User: The target is a glutathione S-transferase from Nocardioidaceae, perhaps only one domain of it. The binder is an antibody Fv, a heavy and a light variable domain.
Target sequence: MGEDQRVRIFHIATLADWTDAQASGAYTTSTRGVTLEEEGYLHASRADQWEGVRAAFYADVTEPLVLLEIETDLLDVPVVEERPAPDVTETFPHVYGALDPAAVVTVTPL
Starting Fv, heavy then light: VH: EVQLVESGGGLVQPGGSLRLSCAASGYTFSLGVINWVRQAPGKGLEWMGWIDADDGETIYADSVKGRFTFSLDTSKSTAYLQMNSLRAEDTAVYYCARLNFFERQRYWGQGTLVTVSS VL: DIQMTQSPSSLSASVGDRVTITCKASQNIRRRVAWYQQKPGKAPKALIYSASILQSGVPYRFSGSGSGTDFTLTISSLQPEDFATYYCQQQYSDTYTFGQGTKVEIK

Co-folded model of the target and the binder:
């Protein structure tokens, strides 16, 4: 019996994509320029996972990045813990739909 | 520096057996999987499967299921490929590779040649 | 298993040419494609991961694009050291299948 029923989840975004989403009302970038439509969901991380994601997928990105902290109770789309690849036993939260910017409770520059 | 070194290749008769080793260094062996890939002379790369170095879970390609077995010796940071009932078609250079999703670098061993011939 | 079909099987090009190699998956694999370069007698060397992410130390003239089923490796200005065979690999399903390879020959 664990505490992970309600978890904060995290997403690395470019500042530009985050700014656009605040204006449009929907954030739809899964990872660095890959859309929700292309990937089928938005990639997200638990607190202990996002630094590894930054190292693996964002190390060569030169534009400003922000870390979006998301309150899952504020989401109106499914969040599903799944393996992101066949060679990864660890599961990650996947957000099946556009992210409402109102669900983002903290934005931290990276 | 991460290194993978295959050994154990050589000449073997059809129907024979051979065990290849993949010695790993420069990283924590229990993290991620070890892929096995072979390449017959003049042919392309063929993925054979992987073994998870943490828990020993395996996935095999259909072409090698039943005759080939992956295993580990974690105390030596080594993966093994046991090949049985060898056929001429198994003649290839055999590679081990670290191709993990969460790493920016991919690592291949130098390969070891297995020749199956009468 | 997911089939990966590369084209062309071989090509000849001059130094400075733009070279394009394609890889088509038998089903949607999102962006789960890697590209490798292999020179004769050597182990493969990774170029691209996740369809478009360049591996560390790989020259800028290499790039990858595509999603779904159609993927492209581009060499923007071919150099003499780019003479090699190139492979795509899907990393979407449990079986990490390779394409058949594309041999690039320098005139």
């Amino acid at each position: 019996m664990g505490e992970d029923q309600r978890v904060r989840i995290f997403h690395i975004a470019t500042l530009a994509d985050w700014t656009d989403a605040q204006a449009s009302g929907a954030y739809t970038t899964s990872t660095r320029g890959v859309t929700l439509e292309e990937e089928g969901y938005l990639h997200a991380s638990r607190a202990d996972q996002w630094e590894g994601v930054r190292a693996a997928f964002y190390a060569d990105v030169t534009e400003p990045l922000v870390l979006l902290e998301i309150e899952t109770d504020l989401l109106d789309v499914p969040v599903v813990e799944e393996r992101p690849a066949p060679d990864v036993t660890e599961t990650f939260p996947h957000v099946y739909g556009a992210l409402d910017p109102a669900a983002v409770v903290t934005v931290t520059p990276l | 520096e991460v290194q993978l070194v295959e050994s154990g290749g050589g000449l073997v008769q059809p129907g024979g057996s051979l065990r290849l080793s993949c010695a790993a260094s420069g990283y924590t062996f229990s993290l991620g999987v070890i892929n096995w890939v072979r390449q017959a002379p003049g042919k392309g790369l063929e993925w054979m499967g992987w073994i998870d170095a943490d828990d020993g879970e395996t996935i095999y390609a259909d072409s090698v299921k039943g005759r080939f077995t992956f295993s580990l010796d974690t105390s030596k940071s080594t993966a093994y490929l046991q090949m049985n009932s060898l056929r001429a078609e198994d003649t290839a250079v055999y590679y081990c590779a670290r191709l993990n999703f969460f790493e920016r670098q991919r690592y291949w061993g130098q390969g070891t040649l297995v020749t199956v011939s009468s | 298993d997911i089939q990966m079909t590369q084209s062309p099987s071989s090509l000849s090009a001059s130094v400075g040419d733009r070279v394009t190699i394609t890889c088509k998956a038998s089903q949607n694999i999102r962006r789960r494609v890697a590209w490798y370069q292999q020179k004769p007698g050597k182990a493969p060397k990774a170029l691209i991961y996740s369809a478009s992410i360049l591996q560390s130390g790989v020259p800028y003239r290499f790039s990858g694009s595509g999603s779904g089923t159609d993927f492209t490796l581009t060499i923007s200005s071919l150099q003499p050291e780019d003479f090699a065979t190139y492979y795509c690999q899907q990393q979407y399903s449990d079986t990490y299948t390779f394409g058949q390879g594309t041999k690039v020959e320098i005139k």
Where does the Fv sit?

Model: It sits on a patch built from helices, a strand and loops. Target A56, F57, P84, V88 and F92 form a greasy area, with acidic E39 and D87 nearby. In the starting model, heavy F101 and F102 pack on the greasy area, while light R32 pairs with E39. Numbering runs sequentially along each chain. The structures are computed, and the verdicts on binding reflect modelled interface quality, with no experiment behind them.

User: Take heavy F to L at position 102 with heavy R to K at position 104. Does this mutant leave binding affinity intact?

Model: No, predicted affinity drops, so the start remains the incumbent. In CDR-H3, F102 packs on target A56, F57, P84, V88 and F92, and R104 on A55, A56, A59 and D60. The mutant has no reliable modelled placement, so its contacts can't be read. Leucine loses the aromatic ring while lysine keeps the positive charge, but the two effects can't be separated.

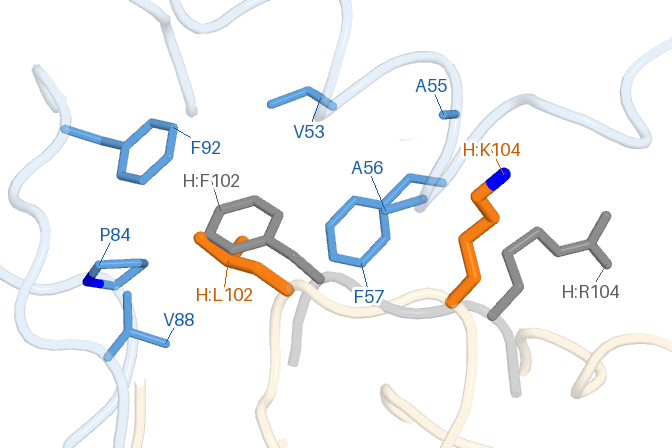
Heavy F to L at position 102 and R to K at position 104, with target A56, F57 and V88; old side chains are gray, new ones orange and target residues blue. Throughout, dashed lines are the polar contacts of just the one model drawn; the discussion ignores those that don't recur across predictions.

User: True or false: relative to the incumbent, heavy F to L at position 102 plus light D to K at position 94 would favor binding.

Model: True, by prediction, and this mutant becomes the incumbent. L102 keeps only V88 and F92 of the old contacts. In CDR-L3, residue 94 merely grazes P86 before and after, while heavy W50 gains packing on P86. A positive lysine may suit this acidic surface better than aspartate, though neither replacement is tested alone.

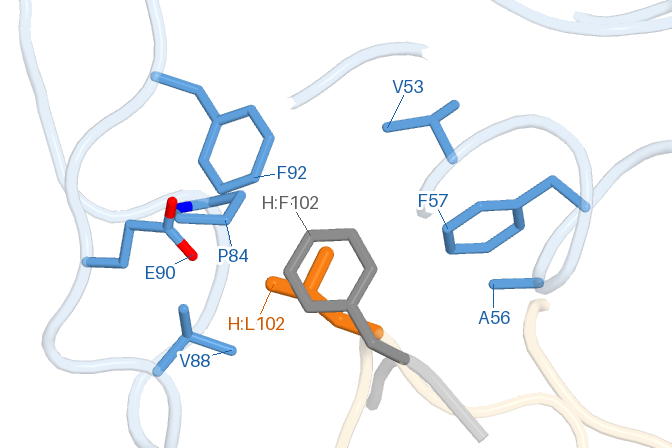
Heavy F to L at position 102, with target F57, V88 and F92.

User: Now light R to Q at position 32 in CDR-L1 and light Q to T at position 91 in CDR-L3. Is this likely to be harmful to binding?

Model: No, it is likely beneficial in the model, and both replacements are carried forward. R32 gives up a salt bridge with E39 and a hydrogen bond to Y41, but Q32 keeps the one to the backbone of P84. T91 lightly touches A85 and P86. The pose shifts: heavy N35 now hydrogen-bonds to D87, and heavy D52 forms a salt bridge with R83. Those gains plausibly outweigh the lost pairing.

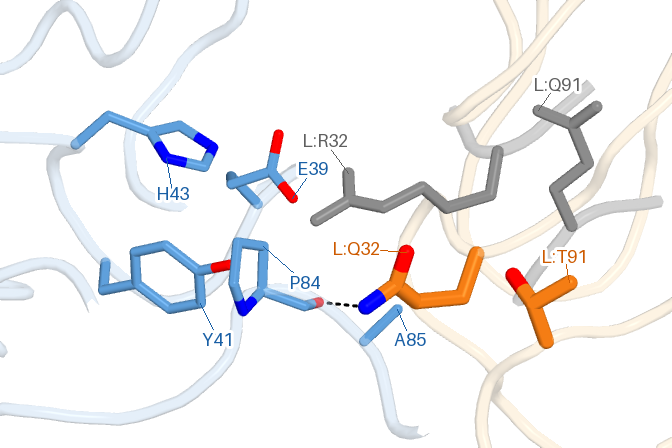
Light R to Q at position 32 and Q to T at position 91, with target E39, Y41, P84 and A85.

User: If you can, please tell me: with heavy V to R at position 33, heavy L to D at position 102 and light Y to H at position 49, does the binder become less sticky toward the target?

Model: Yes, much less sticky by prediction, and the incumbent stays. In the incumbent, V33 packs on D87, L102 on F57, and framework Y49 brushes A85, D87 and V88. The model finds no dependable arrangement for the mutant. A charged aspartate is probably a poor match for greasy F57, but three replacements arrive together, so the blame is shared.

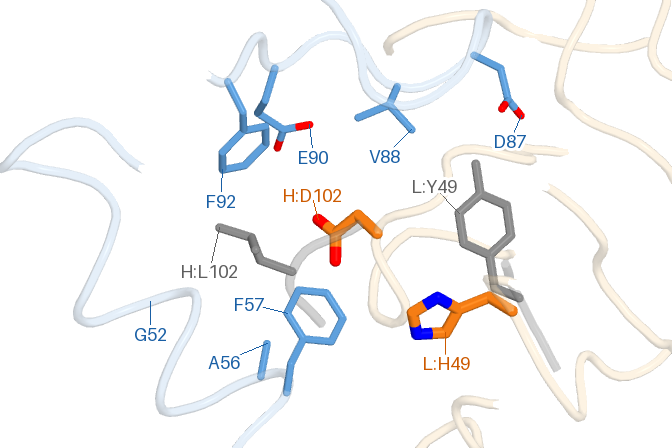
Heavy L to D at position 102 and light Y to H at position 49, laid onto the earlier pose, with target F57, D87 and V88.

User: Does heavy L to I at position 102 with heavy R to T at position 106 leave affinity intact?

Model: No, predicted affinity drops sharply, and the incumbent stands. L102 packs on F57, and R106, also in CDR-H3, forms a salt bridge with D87. The mutant's pose is too uncertain to read. Isoleucine is about as greasy as leucine, whereas threonine has no charge to pair with D87, so losing R106 is the likelier problem, though that is not isolated.

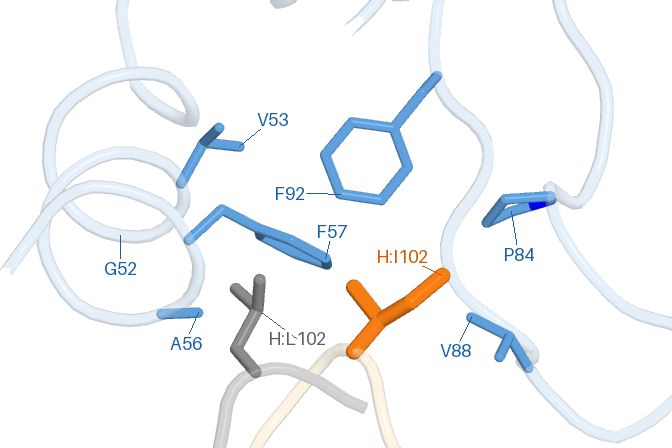
Heavy L to I at position 102, with target A56, F57 and V88.

User: True or false: heavy L to V at position 102 plus light Y to I at position 96 would favor binding over the incumbent.

Model: False; it is predicted to disfavor binding strongly, and the incumbent holds. Y96 in CDR-L3 packs on P86 and D87 and hydrogen-bonds both to D87's side chain and to its backbone. No trustworthy pose emerges for the mutant. Isoleucine's side chain cannot hydrogen-bond, a plausible cause, but the smaller valine at 102 may contribute.

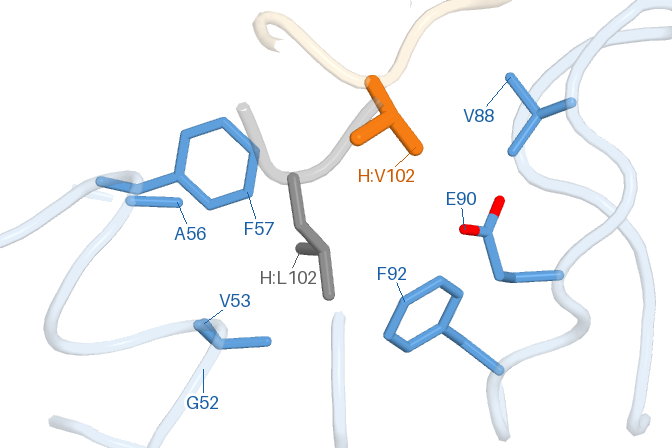
Heavy L to V at position 102, laid onto the earlier pose, with target A56, F57 and V88.

User: Is heavy N to G at position 35 with light R to L at position 30 likely to be harmful?

Model: Yes, likely very harmful in the model, so nothing changes in the incumbent. N35 in CDR-H1 hydrogen-bonds to D87, and light R30 skims target E38, E39, G40, Y41 and Y96. The mutant cannot be placed with confidence. Glycine has no side chain to replace the asparagine bond, and leucine removes a positive charge near two glutamates; either could matter.

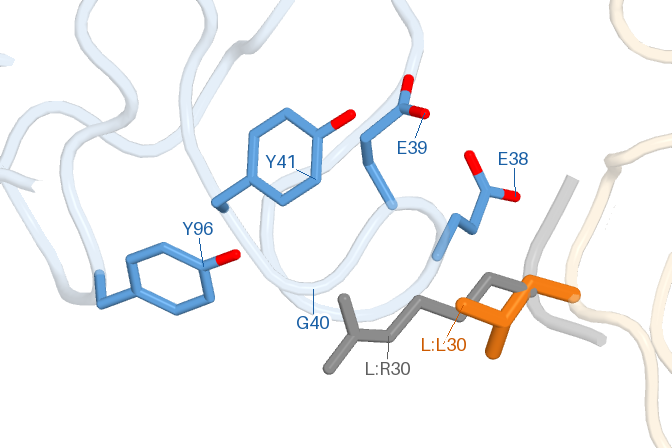
Light R to L at position 30, with target E38, E39 and Y41.

User: With heavy F to L at position 101 and light R to Y at position 31, does the binder become less sticky?

Model: Yes, far less sticky by prediction, and the incumbent survives. F101 packs on F57, P84, V88 and F92. Light R31 packs on V34, E38 and E39 and forms a salt bridge with E39. The mutant's interface isn't resolved well enough to compare. Leucine lacks the aromatic ring and tyrosine the positive charge, so both ends of the site may suffer.

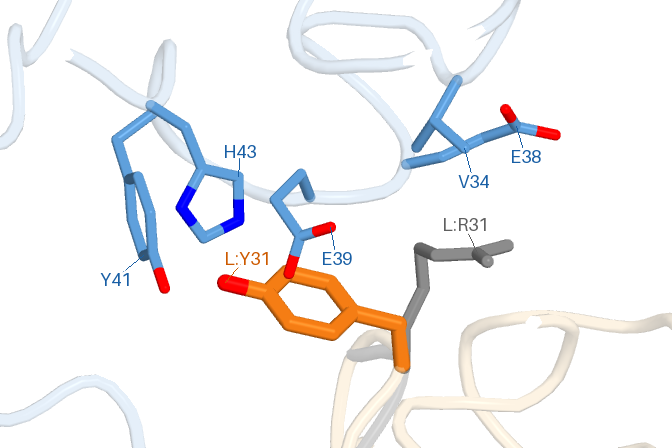
Light R to Y at position 31, laid onto the earlier pose, with target V34, E38 and E39.

User: Does a mutant with heavy L to Y at position 102, light R to H at position 30 and light Y to M at position 49 leave affinity intact?

Model: No, predicted affinity increases, and this mutant becomes the incumbent. Y102 trades F57 for packing on G52, V53, A56 and E90, plus a hydrogen bond to E90. H30 packs on E39, and M49 packs on F57. Tyrosine probably helps by pairing an aromatic ring with a polar hydroxyl, but the three replacements share the credit.

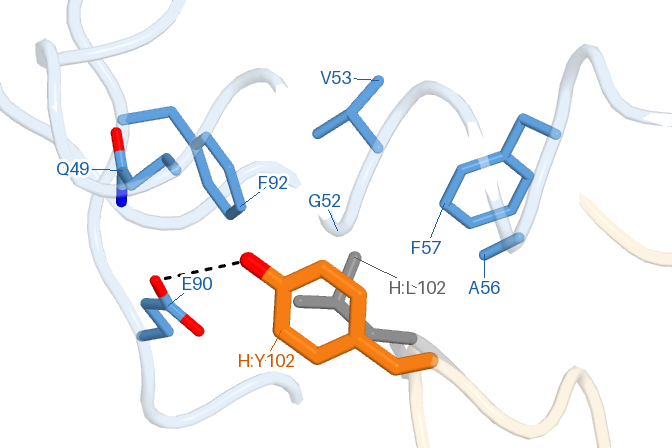
Heavy L to Y at position 102, with target G52, V53, A56 and E90.

User: True or false: heavy L to F at position 31, light T to A at position 91 and light Y to H at position 96 would favor binding.

Model: False; it is predicted to disfavor binding, and the incumbent stays. H96 still packs on D87 but loses P86 and both hydrogen bonds. A91 only brushes P86, and residue 31 has no steady target contact either way. Heavy D54 gains a hydrogen bond to T89, but N35 loses D87 and light K94 loses P86. The thinner hold on D87 is the likely weakness.

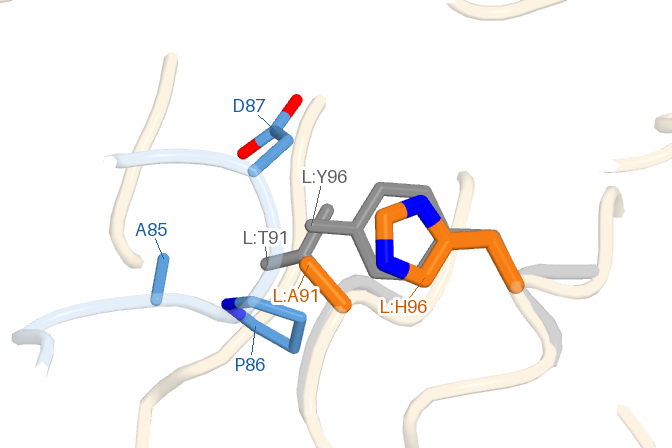
Light Y to H at position 96 and T to A at position 91, with target A85, P86 and D87.

User: Is heavy R to D at position 104 plus heavy R to T at position 106 likely to be harmful?

Model: Yes, likely very harmful by prediction; the incumbent is unchanged. R104 hydrogen-bonds to the backbone of A56 and packs on F57, while R106 forms a salt bridge with D87. The mutant gives no pose worth interpreting. Two positive charges disappear and a negative one arrives, which probably suits an acidic site badly.

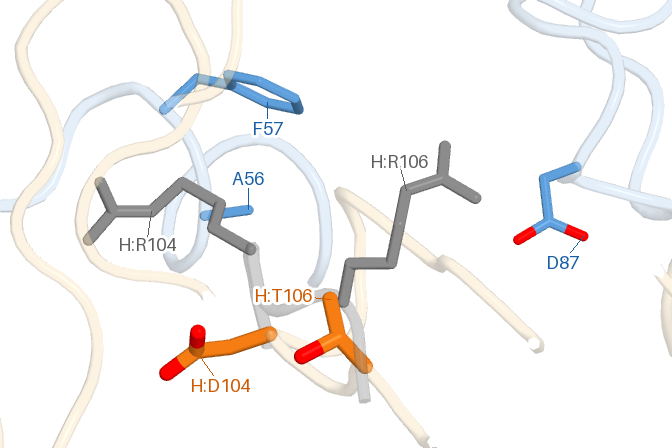
Heavy R to D at position 104 and R to T at position 106, with target A56, F57 and D87.

User: With heavy V to Y at position 33 and light Y to D at position 96, does the binder become less sticky?

Model: Yes, markedly less sticky in the model, and the incumbent remains. V33 packs on D87, the residue that Y96 also packs on and hydrogen-bonds to. The mutant's placement is unreliable. Aspartate at 96 would bring a negative charge towards negative D87, a likely clash of charges, though the bulkier tyrosine at 33 can't be cleared.

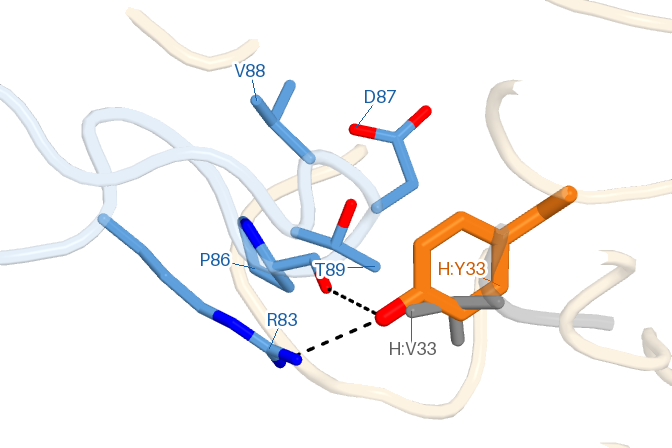
Heavy V to Y at position 33, with target P86, D87 and V88.

User: Does heavy D to S at position 55, with light K to G at position 94 and light Y to L at position 96, leave affinity intact?

Model: No, predicted affinity drops, and the incumbent is kept. L96 still packs on P86 but loses D87 altogether. G94 loses the lysine's packing on P86, and S55 loses a faint touch on R83. Leucine offers grease without a polar group, so the missing hydrogen bonds to D87 are a plausible cause, alongside the other losses.

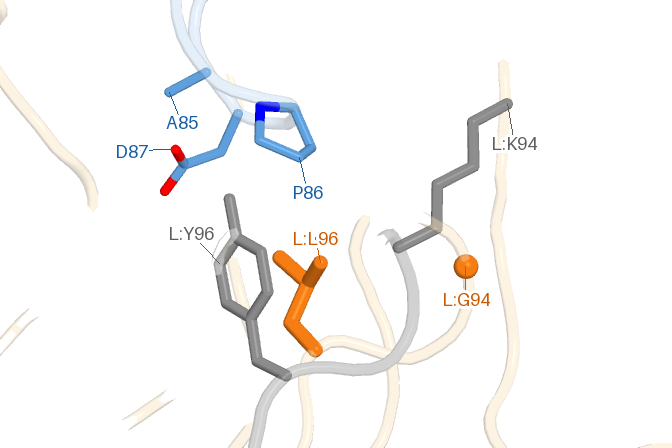
Light Y to L at position 96 and K to G at position 94, with target A85, P86 and D87.

User: True or false: heavy R to K at position 104, light R to Y at position 31 and light Y to F at position 96 would favor binding.

Model: False; it is predicted to disfavor binding strongly, and the incumbent stands. K104 keeps the hydrogen bond to A56's backbone and packs on A56 and F57. Y31 keeps V34 but loses E38, E39 and the salt bridge. F96 still packs on P86 and D87 without its hydrogen bonds. With packing largely preserved, the lost polar contacts are the likelier cause.

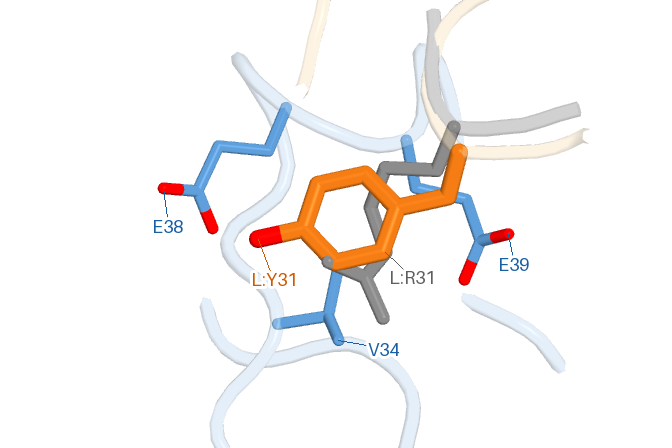
Light R to Y at position 31, with target V34, E38 and E39.

User: Is heavy F to T at position 101 plus heavy Y to F at position 102 likely to be harmful?

Model: Yes, likely very harmful by prediction, so the incumbent stays. F101 packs on F57, P84, V88 and F92; Y102 packs on G52, V53, A56 and E90 and hydrogen-bonds to E90. The model doesn't settle on a credible pose. Threonine is small and not aromatic, and phenylalanine lacks the hydroxyl, so either change could hurt.

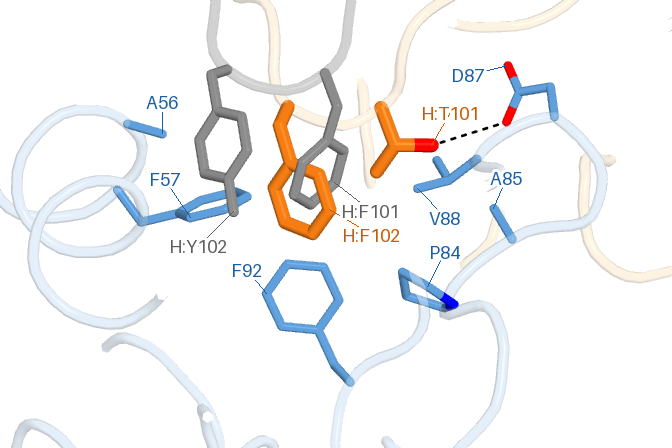
Heavy Y to F at position 102 and F to T at position 101, with target A56, F57, V88 and F92.

User: With heavy D to N at position 52 and heavy F to S at position 101, does the binder become less sticky?

Model: Yes, far less sticky in the model, and the incumbent is retained. N52 swaps the salt bridge with R83 for a hydrogen bond to T89. S101 hydrogen-bonds to D87 but loses all the greasy packing. The pose shifts, and Y102 loses G52 and V53. New polar contacts, including a D55 salt bridge with R83, apparently don't make up for the missing aromatic ring.

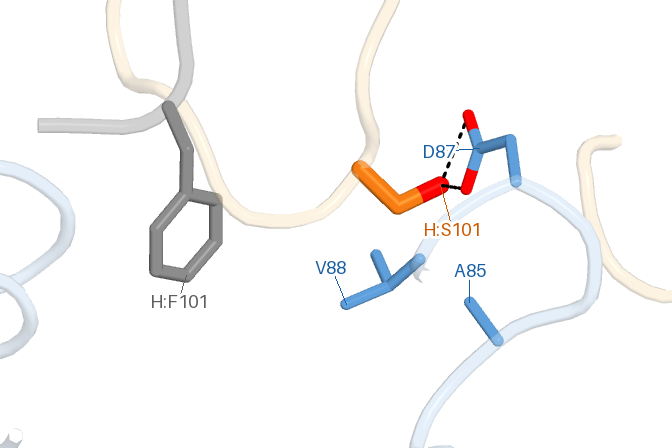
Heavy F to S at position 101, the old binder laid onto the new pose, with target A85, D87 and V88.

User: Which design finishes best, and what does this target want from a binder?

Model: The best is the mutant with heavy Y102, light H30 and light M49, which also carries light Q32, T91 and K94. It is predicted to bind far better than the start.
Final Fv, heavy then light: VH: EVQLVESGGGLVQPGGSLRLSCAASGYTFSLGVINWVRQAPGKGLEWMGWIDADDGETIYADSVKGRFTFSLDTSKSTAYLQMNSLRAEDTAVYYCARLNFYERQRYWGQGTLVTVSS VL: DIQMTQSPSSLSASVGDRVTITCKASQNIHRQVAWYQQKPGKAPKALIMSASILQSGVPYRFSGSGSGTDFTLTISSLQPEDFATYYCQQTYSKTYTFGQGTKVEIK

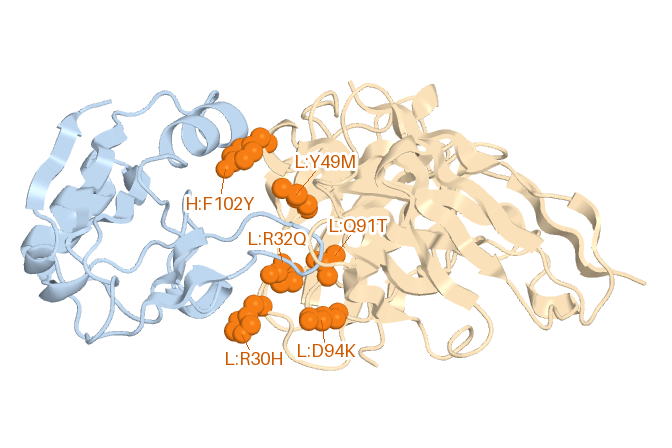
The whole final complex, target pale blue and binder pale orange, with side chains that differ from the start as orange spheres.

The predictions favor an aromatic core in CDR-H3. Position 101 wants phenylalanine, since leucine, threonine and serine all appear in much weaker mutants. Position 102 does best with tyrosine, which reaches E90.

Around that core, they favor partners for the target's charges: arginine at heavy 104 and 106 and light 31, asparagine at heavy 35, and aspartate at heavy 52 facing R83. Light 96 wants tyrosine, with both a ring and a hydroxyl for P86 and D87; all five substitutes tried there come in weaker mutants. Heavy 33 seems best left as a small valine.

Things to avoid are acidic side chains facing D87 or the greasy patch, and replacements that keep the grease but drop the polar group. Nearly every lesson comes from replacements made together, so each position's share remains uncertain. That applies equally to the gains at light 30, 32, 49, 91 and 94.